# Minibinder designs against a Microgenomates DUF4258 domain-containing protein

Target sequence: MGFKYGNAIWTDHALQRLKERGLKIEVALAAFNSPQESRPGNIPGSTVYYRTWENDRVEVVGKQNEKGEWIILSVWSRKVENSKWTGKLPWWKSLLKEILGK

Starting minibinder: SQYQQIAAAALAAGISAEDAQEYINMPRLRQYHINEFRRARSRQDRDHAMDEIRDYSRKMREFERRVRRAQQ

The two are predicted to dock like this:
């Protein structure tokens, strides 16, 4: 049974990936709901949603089940080497403030 | 496929359908990173893809061991 968060159901694997990568579910959900790019995934019927904030590219794999519900199958993130260093708060803290309206 | 046979054995041994489905998805998730490894243009991207490939391979082996134990 998946974990419902936002407009999606998160598999145990996806939740484990968030923990392993230190990636907040709110950030992954933002990448899923507001991607800069998407491509067909390797799992039939799946799509990979991409979003980059400064130094981090977040990728989320989603697929709709037979009921039309969104299932998040996996997530990952990686550093982007060419981003400028600003010396400010980590980008994800600033993003969470924007999402939470603070 | 070999993965489908292992997933079917998992179900027969009492492992949940959700866990078996996640296992079936792992070769395709791993393949995504194999493709990323082949097209990587930096050491950072190549190392990241390799880490993901190794992680999925480990998870797949762990599940396969779980199935063998459950068959005993």
């Amino acid at each position: 049974m998946g974990f419902k968060y936002g407009n999606a159901i998160w598999t145990d694997h996806a939740l484990q990936r968030l923990k392993e990568r230190g990636l907040k579910i709110e950030v992954a959900l933002a990448a899923f709901n507001s991607p800069q790019e998407s491509r067909p995934g390797n799992i039939p019927g799946s799509t990979v949603y991409y979003r980059t904030w400064e130094n981090d590219r977040v990728e989320v794999v989603g697929k709709q089940n037979e009921k039309g519900e969104w299932i998040i199958l996996s997530v990952w993130s990686r550093k982007v080497e060419n981003s400028k260093w600003t010396g400010k708060l980590p980008w994800w803290k600033s993003l969470l403030k924007e999402i939470l309206g603070k | 496929s070999q993965y489908q046979q292992i997933a079917a054995a998992a179900l027969a041994a009492g492992i949940s359908a959700e866990d078996a489905q996640e296992y079936i998805n792992m070769p395709r998730l791993r393949q995504y990173h194999i493709n990323e490894f082949r097209r990587a243009r930096s050491r950072q991207d190549r190392d990241h893809a390799m880490d993901e490939i190794r992680d999925y391979s480990r998870k797949m082996r762990e599940f396969e061991r779980r199935v063998r134990r459950a068959q005993q």

All structures and binding effects described here were predicted from computer-generated interfaces, and none was measured.

## The target's charged helix

Glu52Lys, in the binder's third helix, was predicted to bind far worse than the starting design. Glu52 had formed salt bridges with target Arg17 and Arg21. The variant could not be placed reliably, plausibly because lysine brought positive charge up against those arginines.

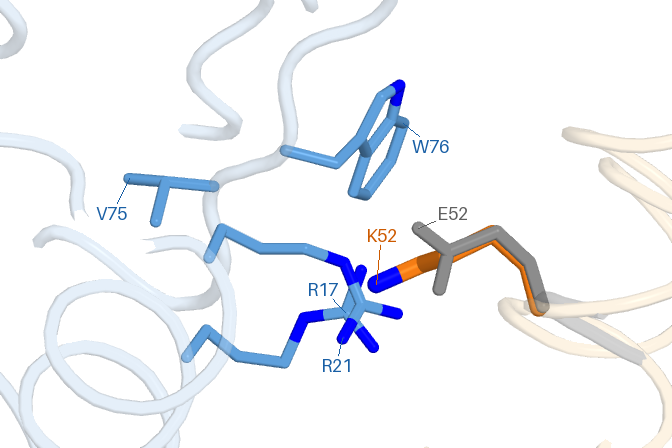
Glu52Lys laid onto the earlier pose near target Arg17 and Arg21, with the old side chain gray, the new one orange and target residues blue. Only one of the repeated predictions is pictured each time, with dashes for its possible hydrogen bonds; the description keeps to bonds found in a majority of the models.

Glu22Tyr, in the second helix, lowered predicted affinity. The glutamate had hydrogen-bonded to the backbone of target Asp12 and His13, whereas tyrosine only rested against His13. Binder Lys59 also lost its contact with His13, so the bulky ring may have disturbed the local fit.

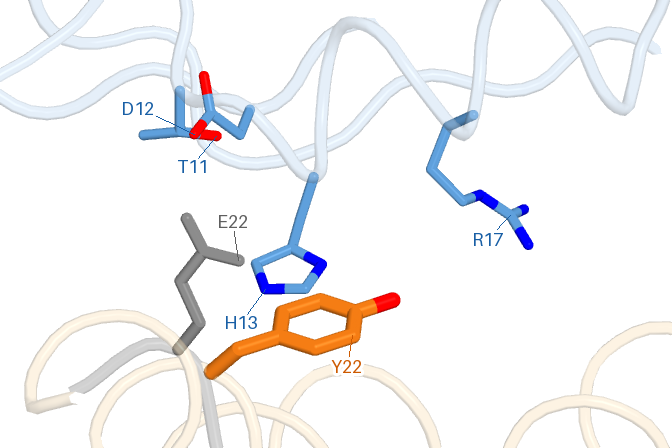
Glu22Tyr beside target Asp12 and His13.

With Glu18Asn/Glu22Arg, binding became much less likely, by the model. Binder Glu18 had lain against target Met1 and hydrogen-bonded to its backbone, while Glu22 reached the backbone of Asp12 and His13. No dependable pose emerged, and the two effects could not be separated.

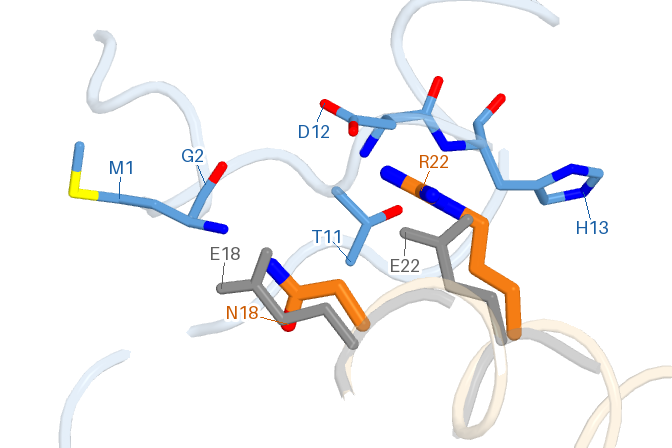
Glu18Asn/Glu22Arg laid onto the earlier pose near target Met1, Asp12 and His13.

Predicted affinity fell sharply with Tyr56Trp. From the third helix, Tyr56 had leaned on target His13 and hydrogen-bonded to both His13 and Ser74. Tryptophan is larger and lacks the hydroxyl, which may explain why the model found no convincing arrangement.

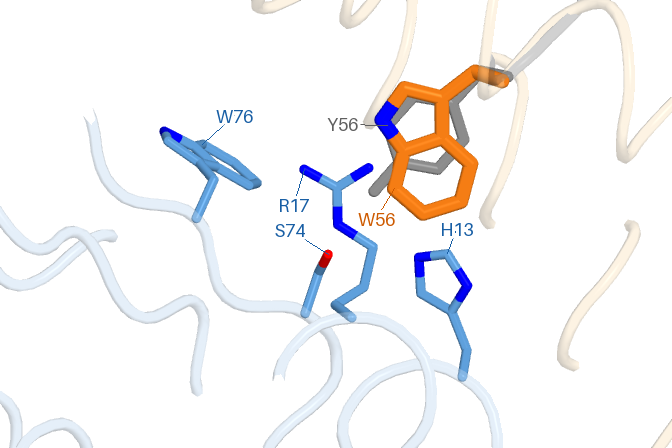
Tyr56Trp laid onto the earlier pose near target His13 and Ser74.

The Tyr56Ser/Lys59Val design was predicted to bind worse. Ser56 made no lasting target contact, and Val59 only grazed His13, giving up the lysine's salt bridge to target Glu20. Both side chains were probably too short to span the gap, though neither was tested alone.

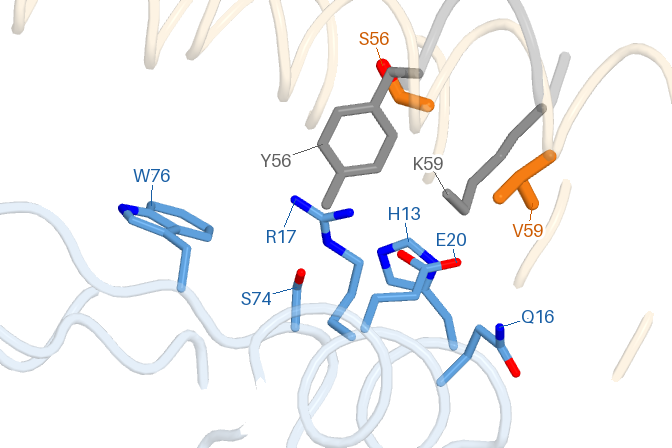
Tyr56Ser/Lys59Val facing target His13, Glu20 and Ser74.

Tyr56Ile gave a much lower predicted affinity. Isoleucine cannot reproduce the tyrosine's hydrogen bonds to target His13 and Ser74, and the pose became uncertain. The substitutions at this position suggested that both the tyrosine's shape and its hydroxyl mattered.

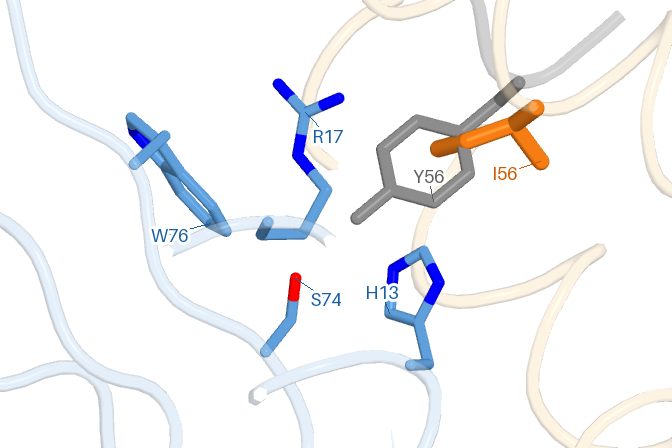
Tyr56Ile near target His13 and Ser74.

## The Trp76 strand and neighbouring contacts

His48Tyr, in the third helix, was far less likely to bind, by the model. The histidine had lain against target Arg78. With no trustworthy pose for the variant, the contacts offered no explanation.

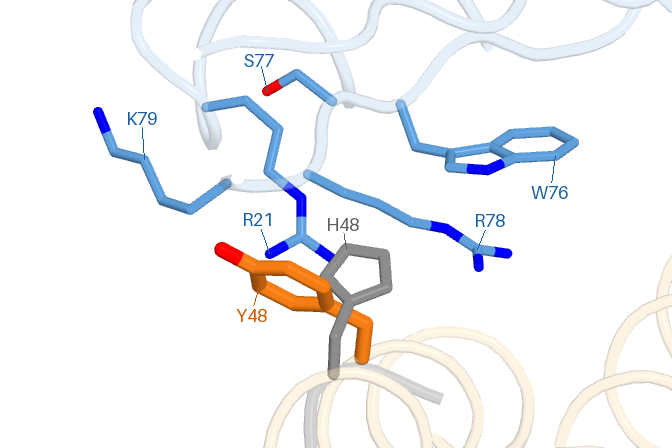
His48Tyr beside target Trp76, Ser77 and Arg78.

Glu22Leu/Gln44Trp was predicted to bind much worse than the current lead, still the starting design. Hydrophobic side chains replaced two that had hydrogen-bonded to target backbone, Glu22 at Asp12 and His13, and Gln44 at Lys79. The complex was not modelled with confidence, and either substitution could have been responsible.

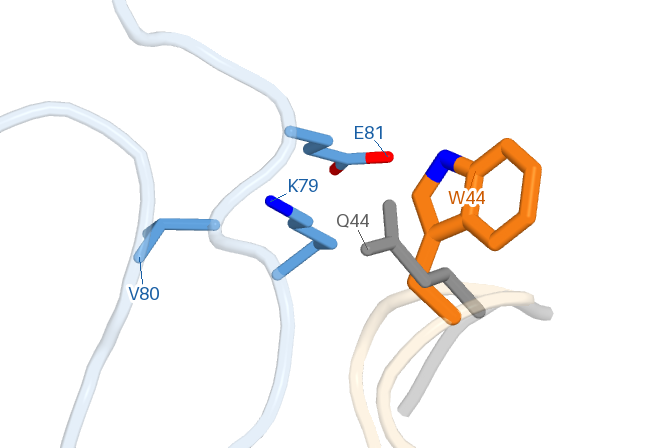
Gln44Trp laid onto the earlier pose near target Lys79 and Val80.

For Leu29Val/Tyr56Gln, predicted affinity was far lower. Leu29, in the second helix, had sat against target Ile43 and Ser74, and Tyr56 had linked His13 with Ser74. No reliable pose remained. Shrinking both residues may have left this area poorly filled, but their separate contributions were unknown.

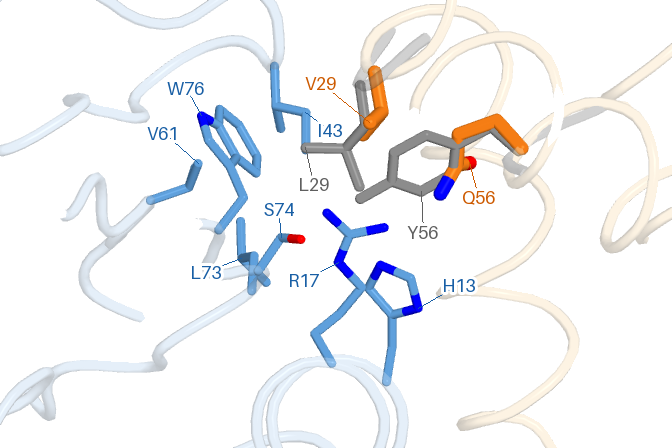
Leu29Val/Tyr56Gln laid onto the earlier pose near target His13, Ile43 and Ser74.

His33Val/Ser42Asp made binding much less likely in the model. Binder His33 had rested on target Trp76, while Ser42, in a binder loop, had no persistent partner. Lost ring packing or the added charge could have contributed, but the pose was too uncertain to tell.

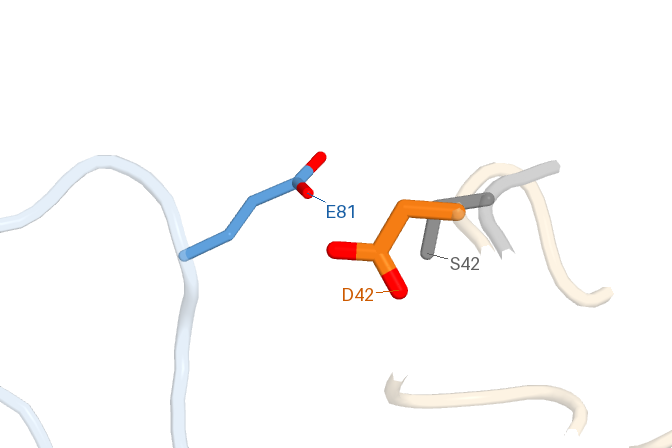
Ser42Asp laid onto the earlier pose near target Glu81.

Met26Leu/His48Phe was predicted to bind better and became the current lead. Leu26, like the methionine, only brushed target His13. Phe48 extended the histidine's contact with Arg78 to Trp76 and Ser77, making it the likelier contributor, although it was not tested alone. The contrast with His48Tyr suggested that this site accepted an aromatic ring but not the extra hydroxyl.

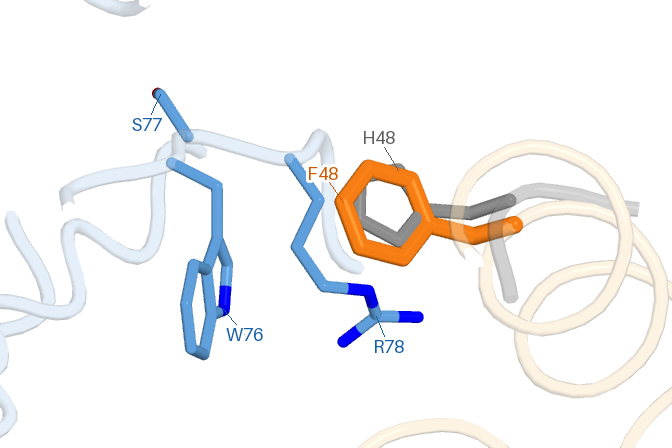
His48Phe against target Trp76, Ser77 and Arg78.

## The Ile43 loop

Arg28Tyr, in the second helix, raised predicted affinity and was carried forward. Both side chains lay against target Asn42, Ile43 and Pro44, so new partners did not explain the gain. A flat, fairly rigid ring may have suited this loop better than a flexible, charged chain.

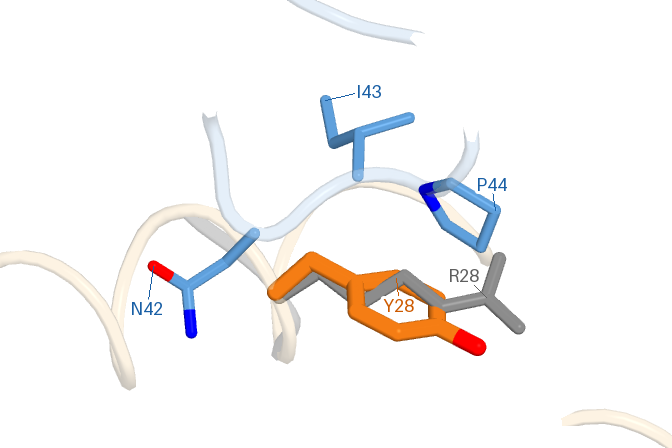
Arg28Tyr against target Asn42, Ile43 and Pro44.

Tyr28Ile was predicted to bind far worse than the current lead. Isoleucine still met target Asn42 and Ile43 but no longer reached Pro44. Since arginine and tyrosine had both touched that proline, reach appeared to matter more than hydrophobicity alone.

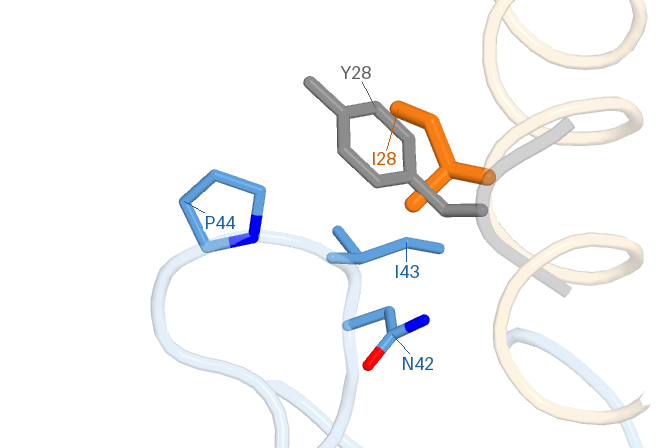
Tyr28Ile beside target Asn42, Ile43 and Pro44.

## Across the target's helix and sheet

Lys59Tyr, in the third helix, made binding more likely, by the model, and joined the current lead. Lysine had touched target His13 and paired with Glu20, but sat near the like-charged Arg17. Tyrosine packed against all three and hydrogen-bonded to Arg17 and Glu20. Binder Tyr56 also gained contact with Arg17, and binder Arg58 formed a salt bridge with Glu20. Broader packing and relief of repulsion probably both helped.

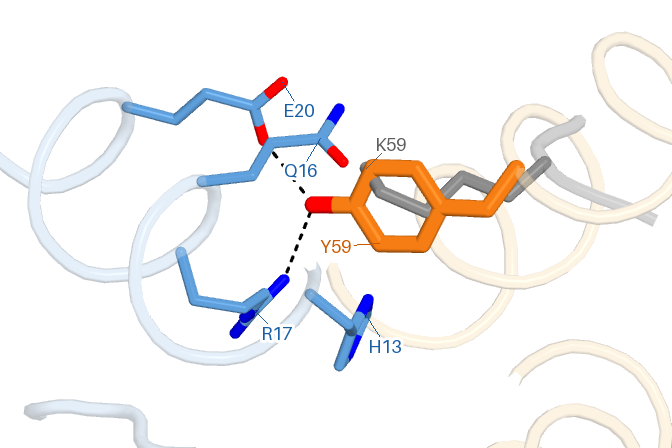
Lys59Tyr against target His13, Arg17 and Glu20.

Predicted affinity dropped steeply with Leu29Asp. In the current lead, Leu29 nestled among target Ile43, Val61, Ser74 and Trp76. The variant had no credible pose, consistent with the cost of burying a charge in a largely hydrophobic patch.

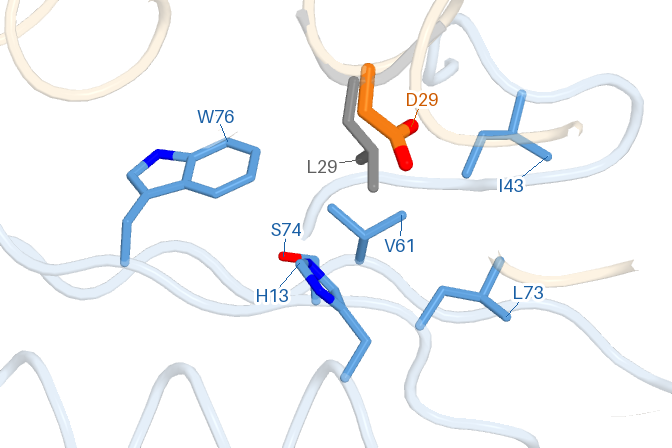
Leu29Asp laid onto the earlier pose near target Ile43, Val61, Ser74 and Trp76.

Leu26Phe, in the second helix, left predicted affinity about the same and was not kept. Phenylalanine made fuller contact with target His13, and binder Glu22 gained a hydrogen bond to Thr11, but the bridge from binder Arg58 to Glu20 disappeared. These changes may have offset one another.

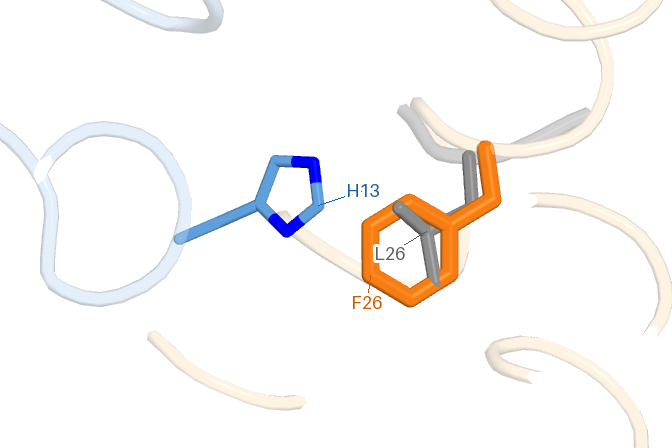
Leu26Phe beside target His13.

Glu22Gln was about as likely to bind as the current lead, by the model, and was not adopted. Glutamine rested on target His13, shedding both the backbone hydrogen bonds and the like-charge approach to Asp12. Binder Arg58 again lost its salt bridge. The hydrogen bonds thus seemed dispensable when a polar residue of similar size took over.

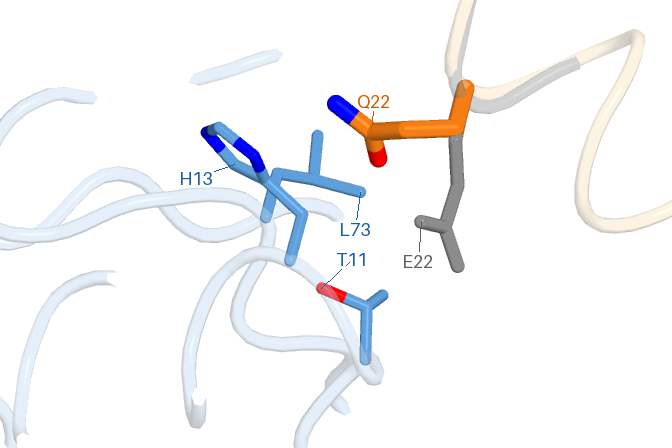
Glu22Gln near target Thr11 and His13, with the old binder laid onto the new pose.

The Leu29Met design was predicted to bind worse. Methionine kept the contacts with target Ile43, Val61 and Trp76 but missed Ser74, and binder Asp55 lost its salt bridge to Arg17. Leucine's branched shape apparently fitted this patch better.

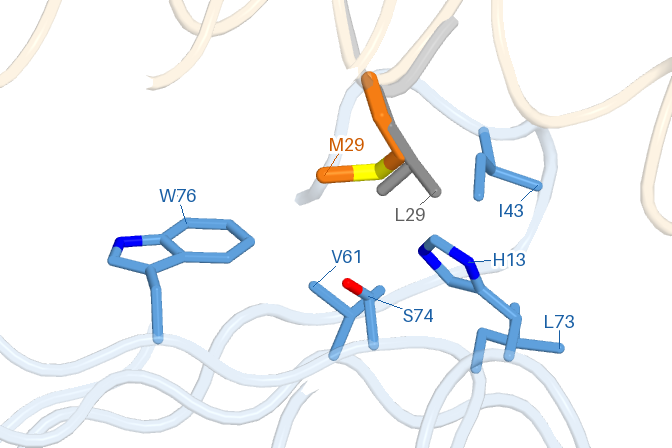
Leu29Met among target Ile43, Val61, Ser74 and Trp76.

Asp45Ala, in the third helix, made little difference to predicted affinity, and the aspartate stayed. Its salt bridge with target Arg78 gave way to a glancing contact, suggesting that this ion pair contributed little.

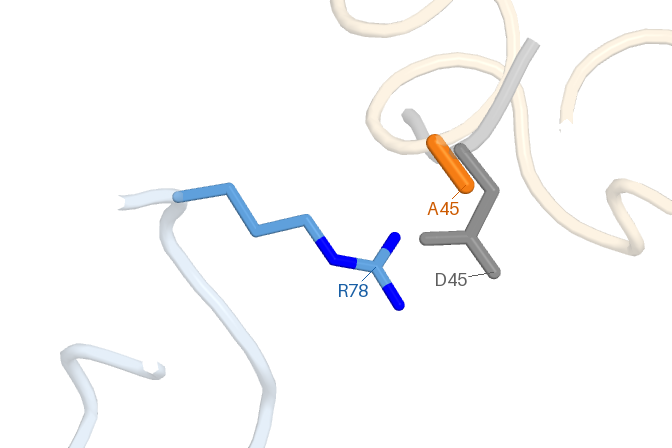
Asp45Ala beside target Arg78.

## The interface as a whole

The best design carried Met26Leu/Arg28Tyr/His48Phe/Lys59Tyr. It was predicted to bind far better than the starting design, with a confidently modelled interface.

Final sequence: SQYQQIAAAALAAGISAEDAQEYINLPYLRQYHINEFRRARSRQDRDFAMDEIRDYSRYMREFERRVRRAQQ

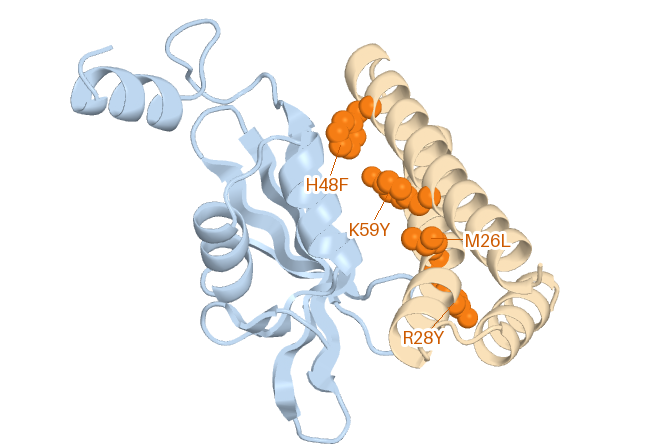
The final complex, with the target pale blue, the binder pale orange and side chains that differ from the start as orange spheres.

Along the target's charged helix, the predictions favored an acid at binder position 52, facing Arg17 and Arg21, tyrosine at 56, between His13 and Ser74, and tyrosine at 59, spanning His13, Arg17 and Glu20. Across the sheet and loop, they favored leucine at 29 in the hydrophobic patch, tyrosine at 28 reaching Pro44, and probably phenylalanine at 48 along Trp76 to Arg78. Binder Tyr32, hydrogen-bonded to target Tyr50 and Glu59, was never varied. There was more latitude at position 22 (glutamate or glutamine), 26 (leucine or phenylalanine) and 45 (aspartate or alanine).

The predictions argued against positive charge at 52, any of the tested replacements for Tyr56, aspartate or methionine at 29, a short branched side chain at 28, and tyrosine at 22 or 48. Overall, they favored aromatic rings matched closely to each site, around a retained leucine and the salt bridges to the target's helical arginines.